Student: What surface does the binder cover on this HEAT repeat domain-containing protein from Maricaulis?

Target: MTTKLEPLDIVSLAMECESLDDLTPVLEQAAASQDPWVINAGILAIGHAARRFKSFPLAMKQSLWSRVHDFPDHASNLRGTCLTAQDDIDHFKAKGI

Starting minibinder: FNIGPILKKFETEELKEIIDILKSSKTADEFVKKIVKKVKDDGLLDKLSKEQLHFLSNVLADITGDLSPKLRKNARYIRYDIADKIKEQ

Computed backbone of the complex, before any changes:
Amino acid sequence: MTTKLEPLDIVSLAMECESLDDLTPVLEQAAASQDPWVINAGILAIGHAARRFKSFPLAMKQSLWSRVHDFPDHASNLRGTCLTAQDDIDHFKAKGI
Amino acid sequence: FNIGPILKKFETEELKEIIDILKSSKTADEFVKKIVKKVKDDGLLDKLSKEQLHFLSNVLADITGDLSPKLRKNARYIRYDIADKIKEQ
């Protein structure tokens, strides 16, 4: 059985990984998900990357933010999560790479 | 805000306390004020498992759009403290 990508696994990796290279493949998998909670975790992970590395994978951010429109029933919490991640980016002056 | 799927995965005594605070709070600002107090007075973050810390962090992030600027700042610093606590474990 293929291991399902869980939201907490994504956030944990973002908080604990050694580099953006370790995180980027997981973010790509998250951006492709049909589970809005996986998308949510991916967005949070961008914020964690901004805090930890002063940088984030720009293509993954663009992919994740674009997915919010796919989940109108979760729009309020996904928008809140996007604001949280953007606050992190702004606060740490992180650069998209 | 929709925390139903997360609630199914994290039912412990400590989650019950956080969930009770959520249910008793009329606004996101009130929730964050109560969490700040618990962290300061009761050492809440020291009592939570790694999974419970992630849960609280997700809740704080999910309500950001509903927070006043001051409480948004407080919530952000709590999320940073959570990240530090997770790293220690």

Tutor: A largely helical face, with the target's hydrophobic Leu8, Val11, Met15 and Trp37, polar Asn77 and Thr84, and charged Arg51 and Asp88. All structures and binding changes here come from a model's assessment of each variant, not from measurement. Mutations are in the binder, and each design is compared with the parent, the best so far.

Student: With Lys9 to Arg and Asp62 to Asn, would the binder lose grip?

Tutor: No, its predicted grip tightens greatly. In helix 1, Lys9 has no steady contact, whereas Arg9 forms salt bridges with target Glu6 and Asp35 and lies against Trp37. In helix 4, Asp62 only rests on target Asn77; Asn62, which can donate hydrogen bonds as well as accept them, bonds to Asn40, Asn77 and Thr81. Either mutation could drive the gain, and both enter the parent.

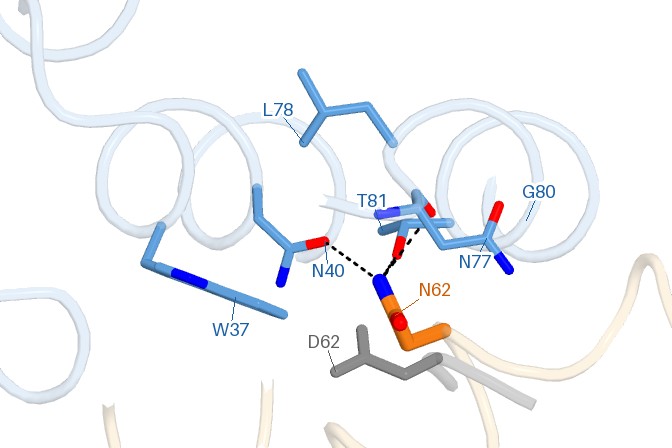
Asp62 to Asn near target Trp37, Asn40, Asn77 and Thr81, with the old side chain gray, the new one orange and target residues blue. Dashes in these pictures mark polar contacts in a single prediction; the description keeps to bonds found in a majority of the models.

Student: What is the net effect of His54 to Tyr with Ile86 to Val?

Tutor: A large predicted loss. In helix 4, Tyr54 gives up histidine's contact with target Leu8, though it hydrogen-bonds to Glu16. In helix 5, the shorter Val86 leaves target Met15 for Glu16. Lost hydrophobic packing may outweigh the new bond.

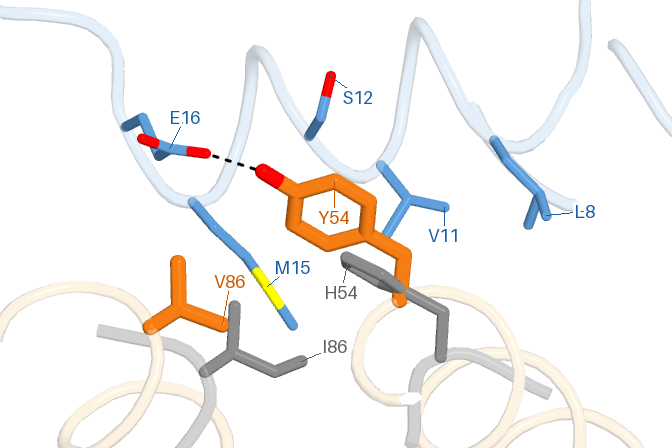
His54 to Tyr and Ile86 to Val, with target Leu8, Val11, Met15 and Glu16.

Student: Do Phe1 to Ser and Ser57 to Asp bring stronger binding?

Tutor: No, predicted binding weakens sharply. Position 1 has no steady contact either way, and Asp57 only grazes target Leu44 and His48, where serine makes no lasting contact. Binder Pro5 leaves target Ala75, but the contacts explain little.

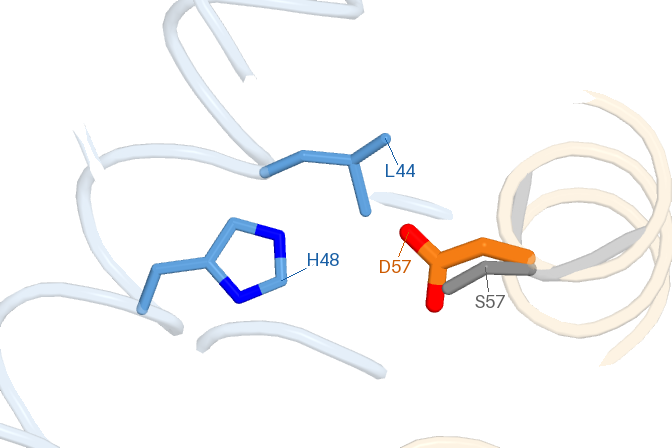
Ser57 to Asp beside target Leu44 and His48.

Student: Is binding better or worse with Pro5 to Asn and His54 to Tyr?

Tutor: Neither; it is predicted to be about equal, so the parent stays. Asn5 trades proline's contact with target Ala75 for His74 and a hydrogen bond to Asp73's backbone. Tyr54 now keeps target Leu8, exchanging Met15 for Pro7, so tyrosine can be accommodated here.

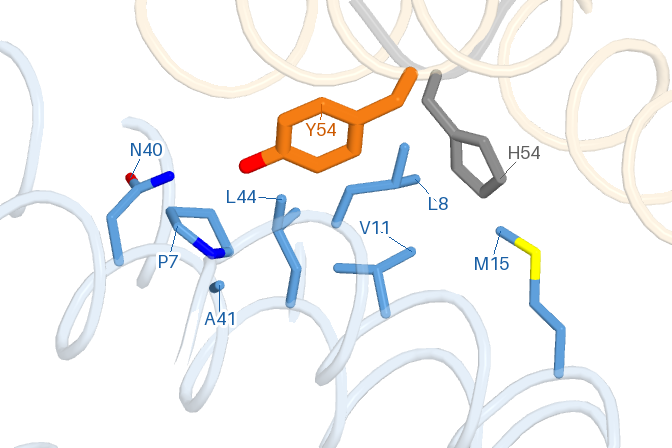
His54 to Tyr among target Pro7, Leu8, Val11 and Met15.

Student: Would Asn2 to Lys with Tyr80 to Trp loosen the grip?

Tutor: Yes, the modelled grip loosens. Lys2 loses asparagine's hydrogen bond to the backbone of target His74. Trp80 keeps tyrosine's contacts with target Arg51, His91 and Phe92 and its bond to Asp88, but no longer packs against that aspartate. Either change could be responsible.

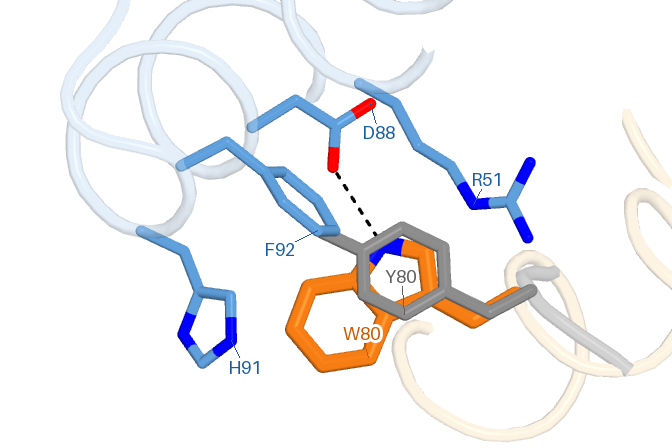
Tyr80 to Trp beside target Arg51, Asp88, His91 and Phe92.

Student: What is the net effect of Ile6 to Tyr and Arg72 to Glu?

Tutor: A large computed loss. Tyr6 sits on target Trp37 as isoleucine does. Glu72 replaces a salt bridge to target Asp87 with a nearby like charge, making repulsion a plausible cause.

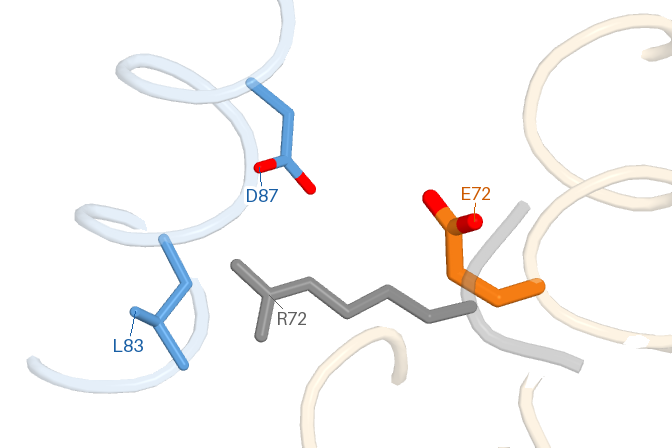
Arg72 to Glu near target Leu83 and Asp87.

Student: Do Arg72 to Lys and Arg79 to Tyr strengthen binding?

Tutor: No, it is expected to weaken greatly. Lys72 stays positive but drops the bridge to target Asp87. Tyr79 keeps target Thr84 and adds Leu44 and His48, but loses the bridge to Asp88. Extra packing apparently cannot replace both charge pairs.

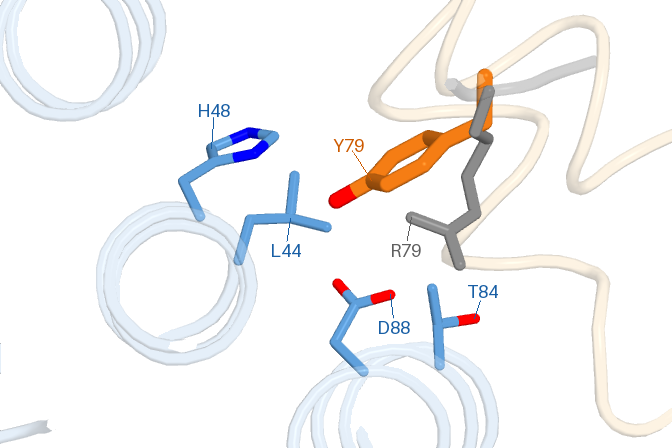
Arg79 to Tyr among target Leu44, His48, Thr84 and Asp88.

Student: Better or worse with Asn2 to Gln and Thr64 to Ile?

Tutor: Much worse, by prediction. The longer Gln2 loses the backbone bond to target His74 and merely brushes it. Ile64 packs against target Gly80, Leu83 and Thr84, but lacks the hydroxyl that bonds to Thr84. Both lost hydrogen bonds may matter.

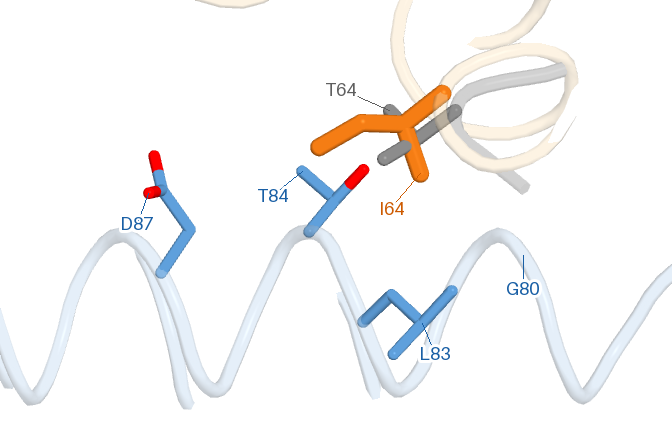
Thr64 to Ile beside target Gly80, Leu83 and Thr84.

Student: Would the binder lose grip with Arg9 to Gln and Arg76 to Glu?

Tutor: Yes, the predicted grip loosens greatly, and the model cannot place this binder reliably, so its contacts are unknown. Neutral glutamine cannot reproduce Arg9's salt bridges, and Glu76 puts negative charge where arginine skims target Asp87 and Asp88.

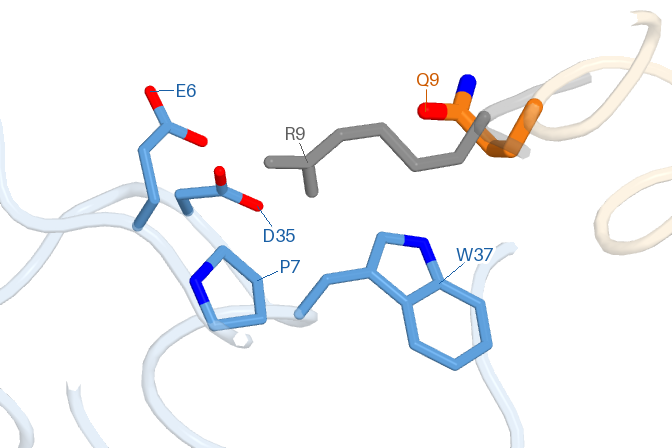
Arg9 to Gln, laid onto the parent's pose, with target Glu6, Asp35 and Trp37.

Student: What is the net effect of Arg9 to Trp with Tyr77 to Asn?

Tutor: A large predicted loss. Trp9 lies against target Asp35 and Trp37 but forms neither salt bridge. Asn77 loses only tyrosine's glancing contact with target His91. This suggests that packing at binder position 9 cannot substitute for charge.

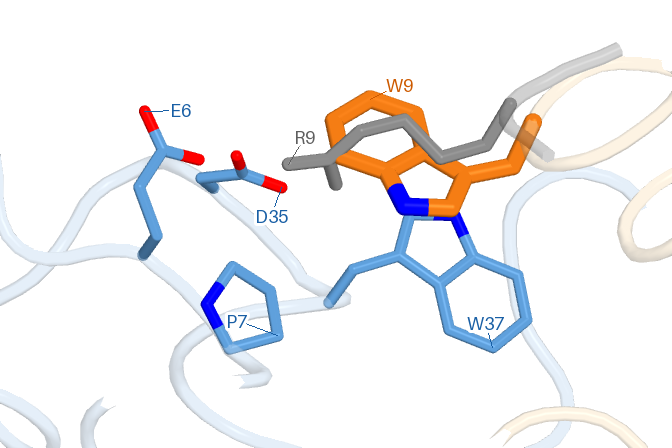
Arg9 to Trp near target Glu6, Asp35 and Trp37.

Student: Do Ser57 to Asp and Arg76 to Lys bring stronger binding?

Tutor: Yes, stronger binding is predicted, and both join the parent. Asp57 now hydrogen-bonds to target His48, which serine does not. Where arginine only skims the surface, Lys76 forms a salt bridge with target Asp87 and a hydrogen bond to His91. Asp57 also appears in an earlier losing design, so its value may depend on the accompanying mutation.

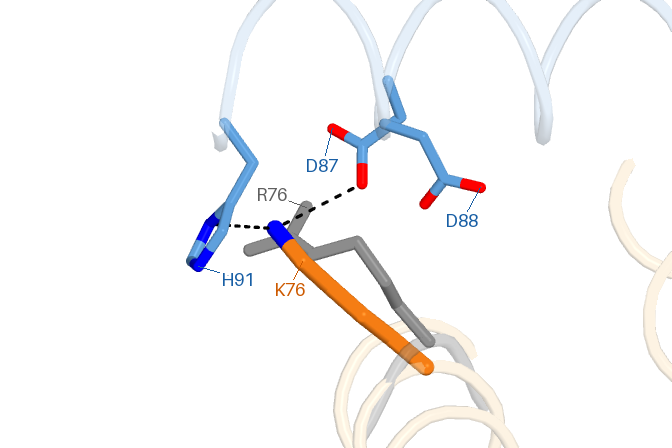
Arg76 to Lys beside target Asp87, Asp88 and His91.

Student: Is binding better or worse with Phe10 to Ile and Glu51 to Arg?

Tutor: Far worse, in the model. Phe10 covers target Pro7, Leu8 and Trp37, while the smaller isoleucine holds none of them. Binder Arg51 goes beyond glutamate's light touch on target Leu8 and pairs with Asp9, apparently too little to compensate.

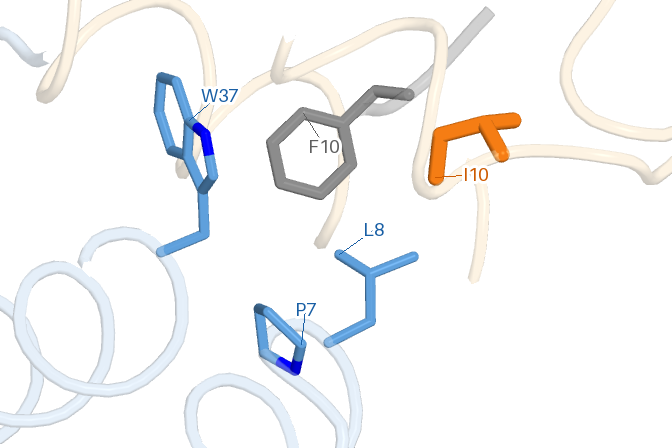
Phe10 to Ile near target Pro7, Leu8 and Trp37.

Student: Would Asn74 to His with Lys76 to Met cost grip?

Tutor: Yes, the computed grip loosens. Binder position 74 has no steady contact either way. Uncharged Met76 loses the links to target Asp87 and His91 and just grazes the latter, which may explain the decline.

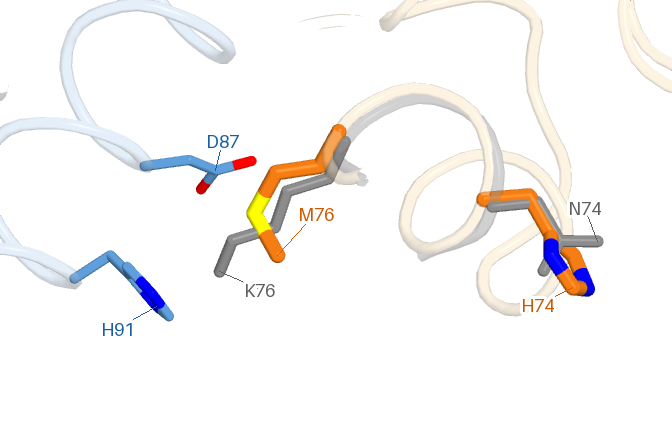
Lys76 to Met and Asn74 to His, with target Asp87 and His91.

Student: What is the net effect of Lys76 to Arg and Ile86 to Leu?

Tutor: A large expected loss. Arg76 keeps the bond to target His91 but loses Asp87. Leu86 keeps target Met15 but loses Glu16. Even with chemistry conserved, side-chain shape seems to matter at one or both positions.

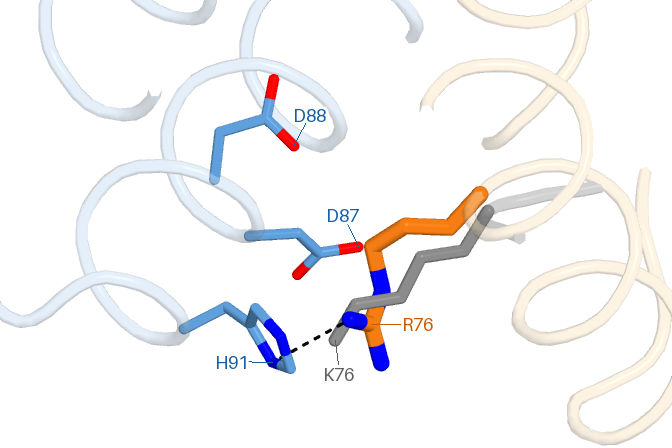
Lys76 to Arg near target Asp87, Asp88 and His91.

Student: Do Phe10 to His and Lys76 to Glu strengthen binding?

Tutor: No; predicted binding roughly matches the parent's, and neither is kept. His10 retains only a faint touch on target Trp37, and Glu76 brings a like charge near Asp87. Binder Arg72 pairs with Asp87 instead, perhaps compensating, but the contacts don't fully explain this tolerance.

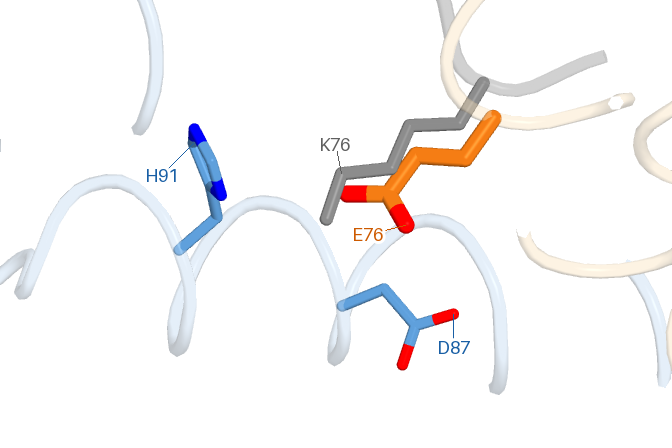
Lys76 to Glu beside target Asp87 and His91.

Student: Better or worse with Phe55 to Met and Arg79 to His?

Tutor: Neither; modelled binding looks about equal, and the parent stays. Met55 loses phenylalanine's contact with target Leu8, which binder His54 picks up. His79 keeps target Thr84 and turns the Asp88 salt bridge into a hydrogen bond, so a polar link may suffice.

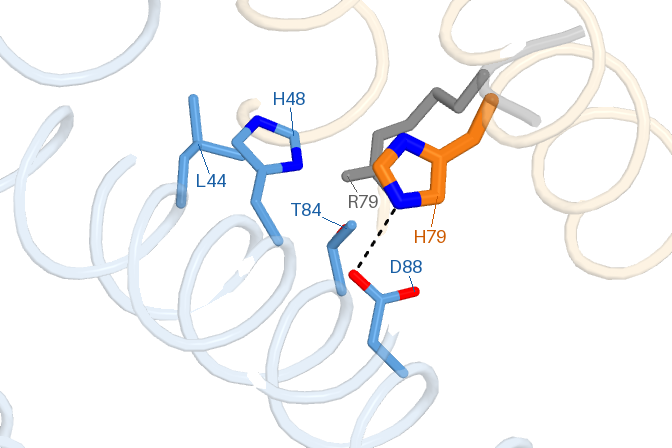
Arg79 to His among target Leu44, His48, Thr84 and Asp88.

Student: Would the binder lose grip with Phe10 to Asp and Asn58 to Phe?

Tutor: Yes, its predicted grip loosens greatly. Asp10 abandons the hydrophobic patch. Phe58 packs against target Leu8, Val11, Trp37, Ala41 and Leu44, but gives up asparagine's hydrogen bond to Asn40. Binder Arg9 also loses both salt bridges, so the disruption seems to spread.

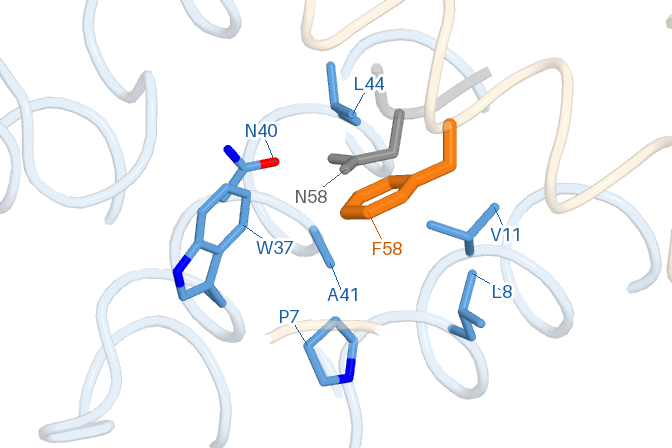
Asn58 to Phe among target Leu8, Val11, Trp37, Asn40 and Leu44.

Student: Which design comes out best?

Tutor: The one combining Lys9 to Arg, Ser57 to Asp, Asp62 to Asn and Arg76 to Lys. Its interface is modelled confidently, and it is predicted to bind far better than the start.

Final binder: FNIGPILKRFETEELKEIIDILKSSKTADEFVKKIVKKVKDDGLLDKLSKEQLHFLDNVLANITGDLSPKLRKNAKYIRYDIADKIKEQ

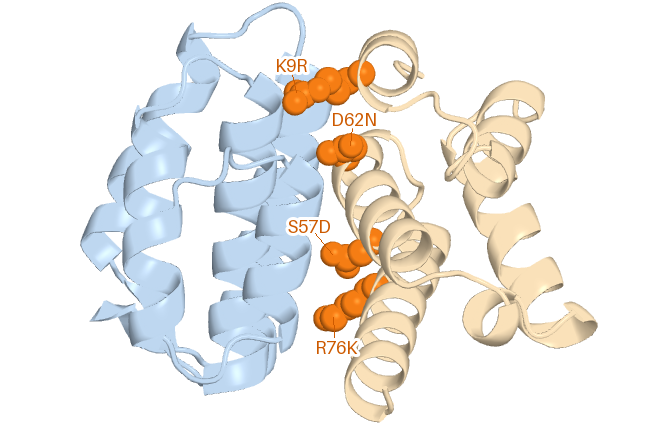
The whole final complex, with the target pale blue, the binder pale orange and side chains differing from the start as orange spheres.

Student: So what does this target want?

Tutor: Paired mutations leave individual credit uncertain, but the predictions favor arginine at binder position 9, facing target Glu6 and Asp35, and a ring at 10, by Trp37. Centrally, they favor hydrogen-bonding side chains: binder Asp57 to target His48, Asn58 to Asn40, Asn62 to Asn40 and Thr81, and Thr64 to Thr84. Binder Asn2 also supplies a hydrogen bond.

Along helix 5, they favor a positive partner for target Asp87, from binder position 76 or 72, and polar links to Asp88 from 79 and Tyr80, with Ile86 against target Met15. They disfavor removing the charge at 9, leaving Asp87 unpaired, and trading polar links for hydrophobic bulk at 58, 64 or 79.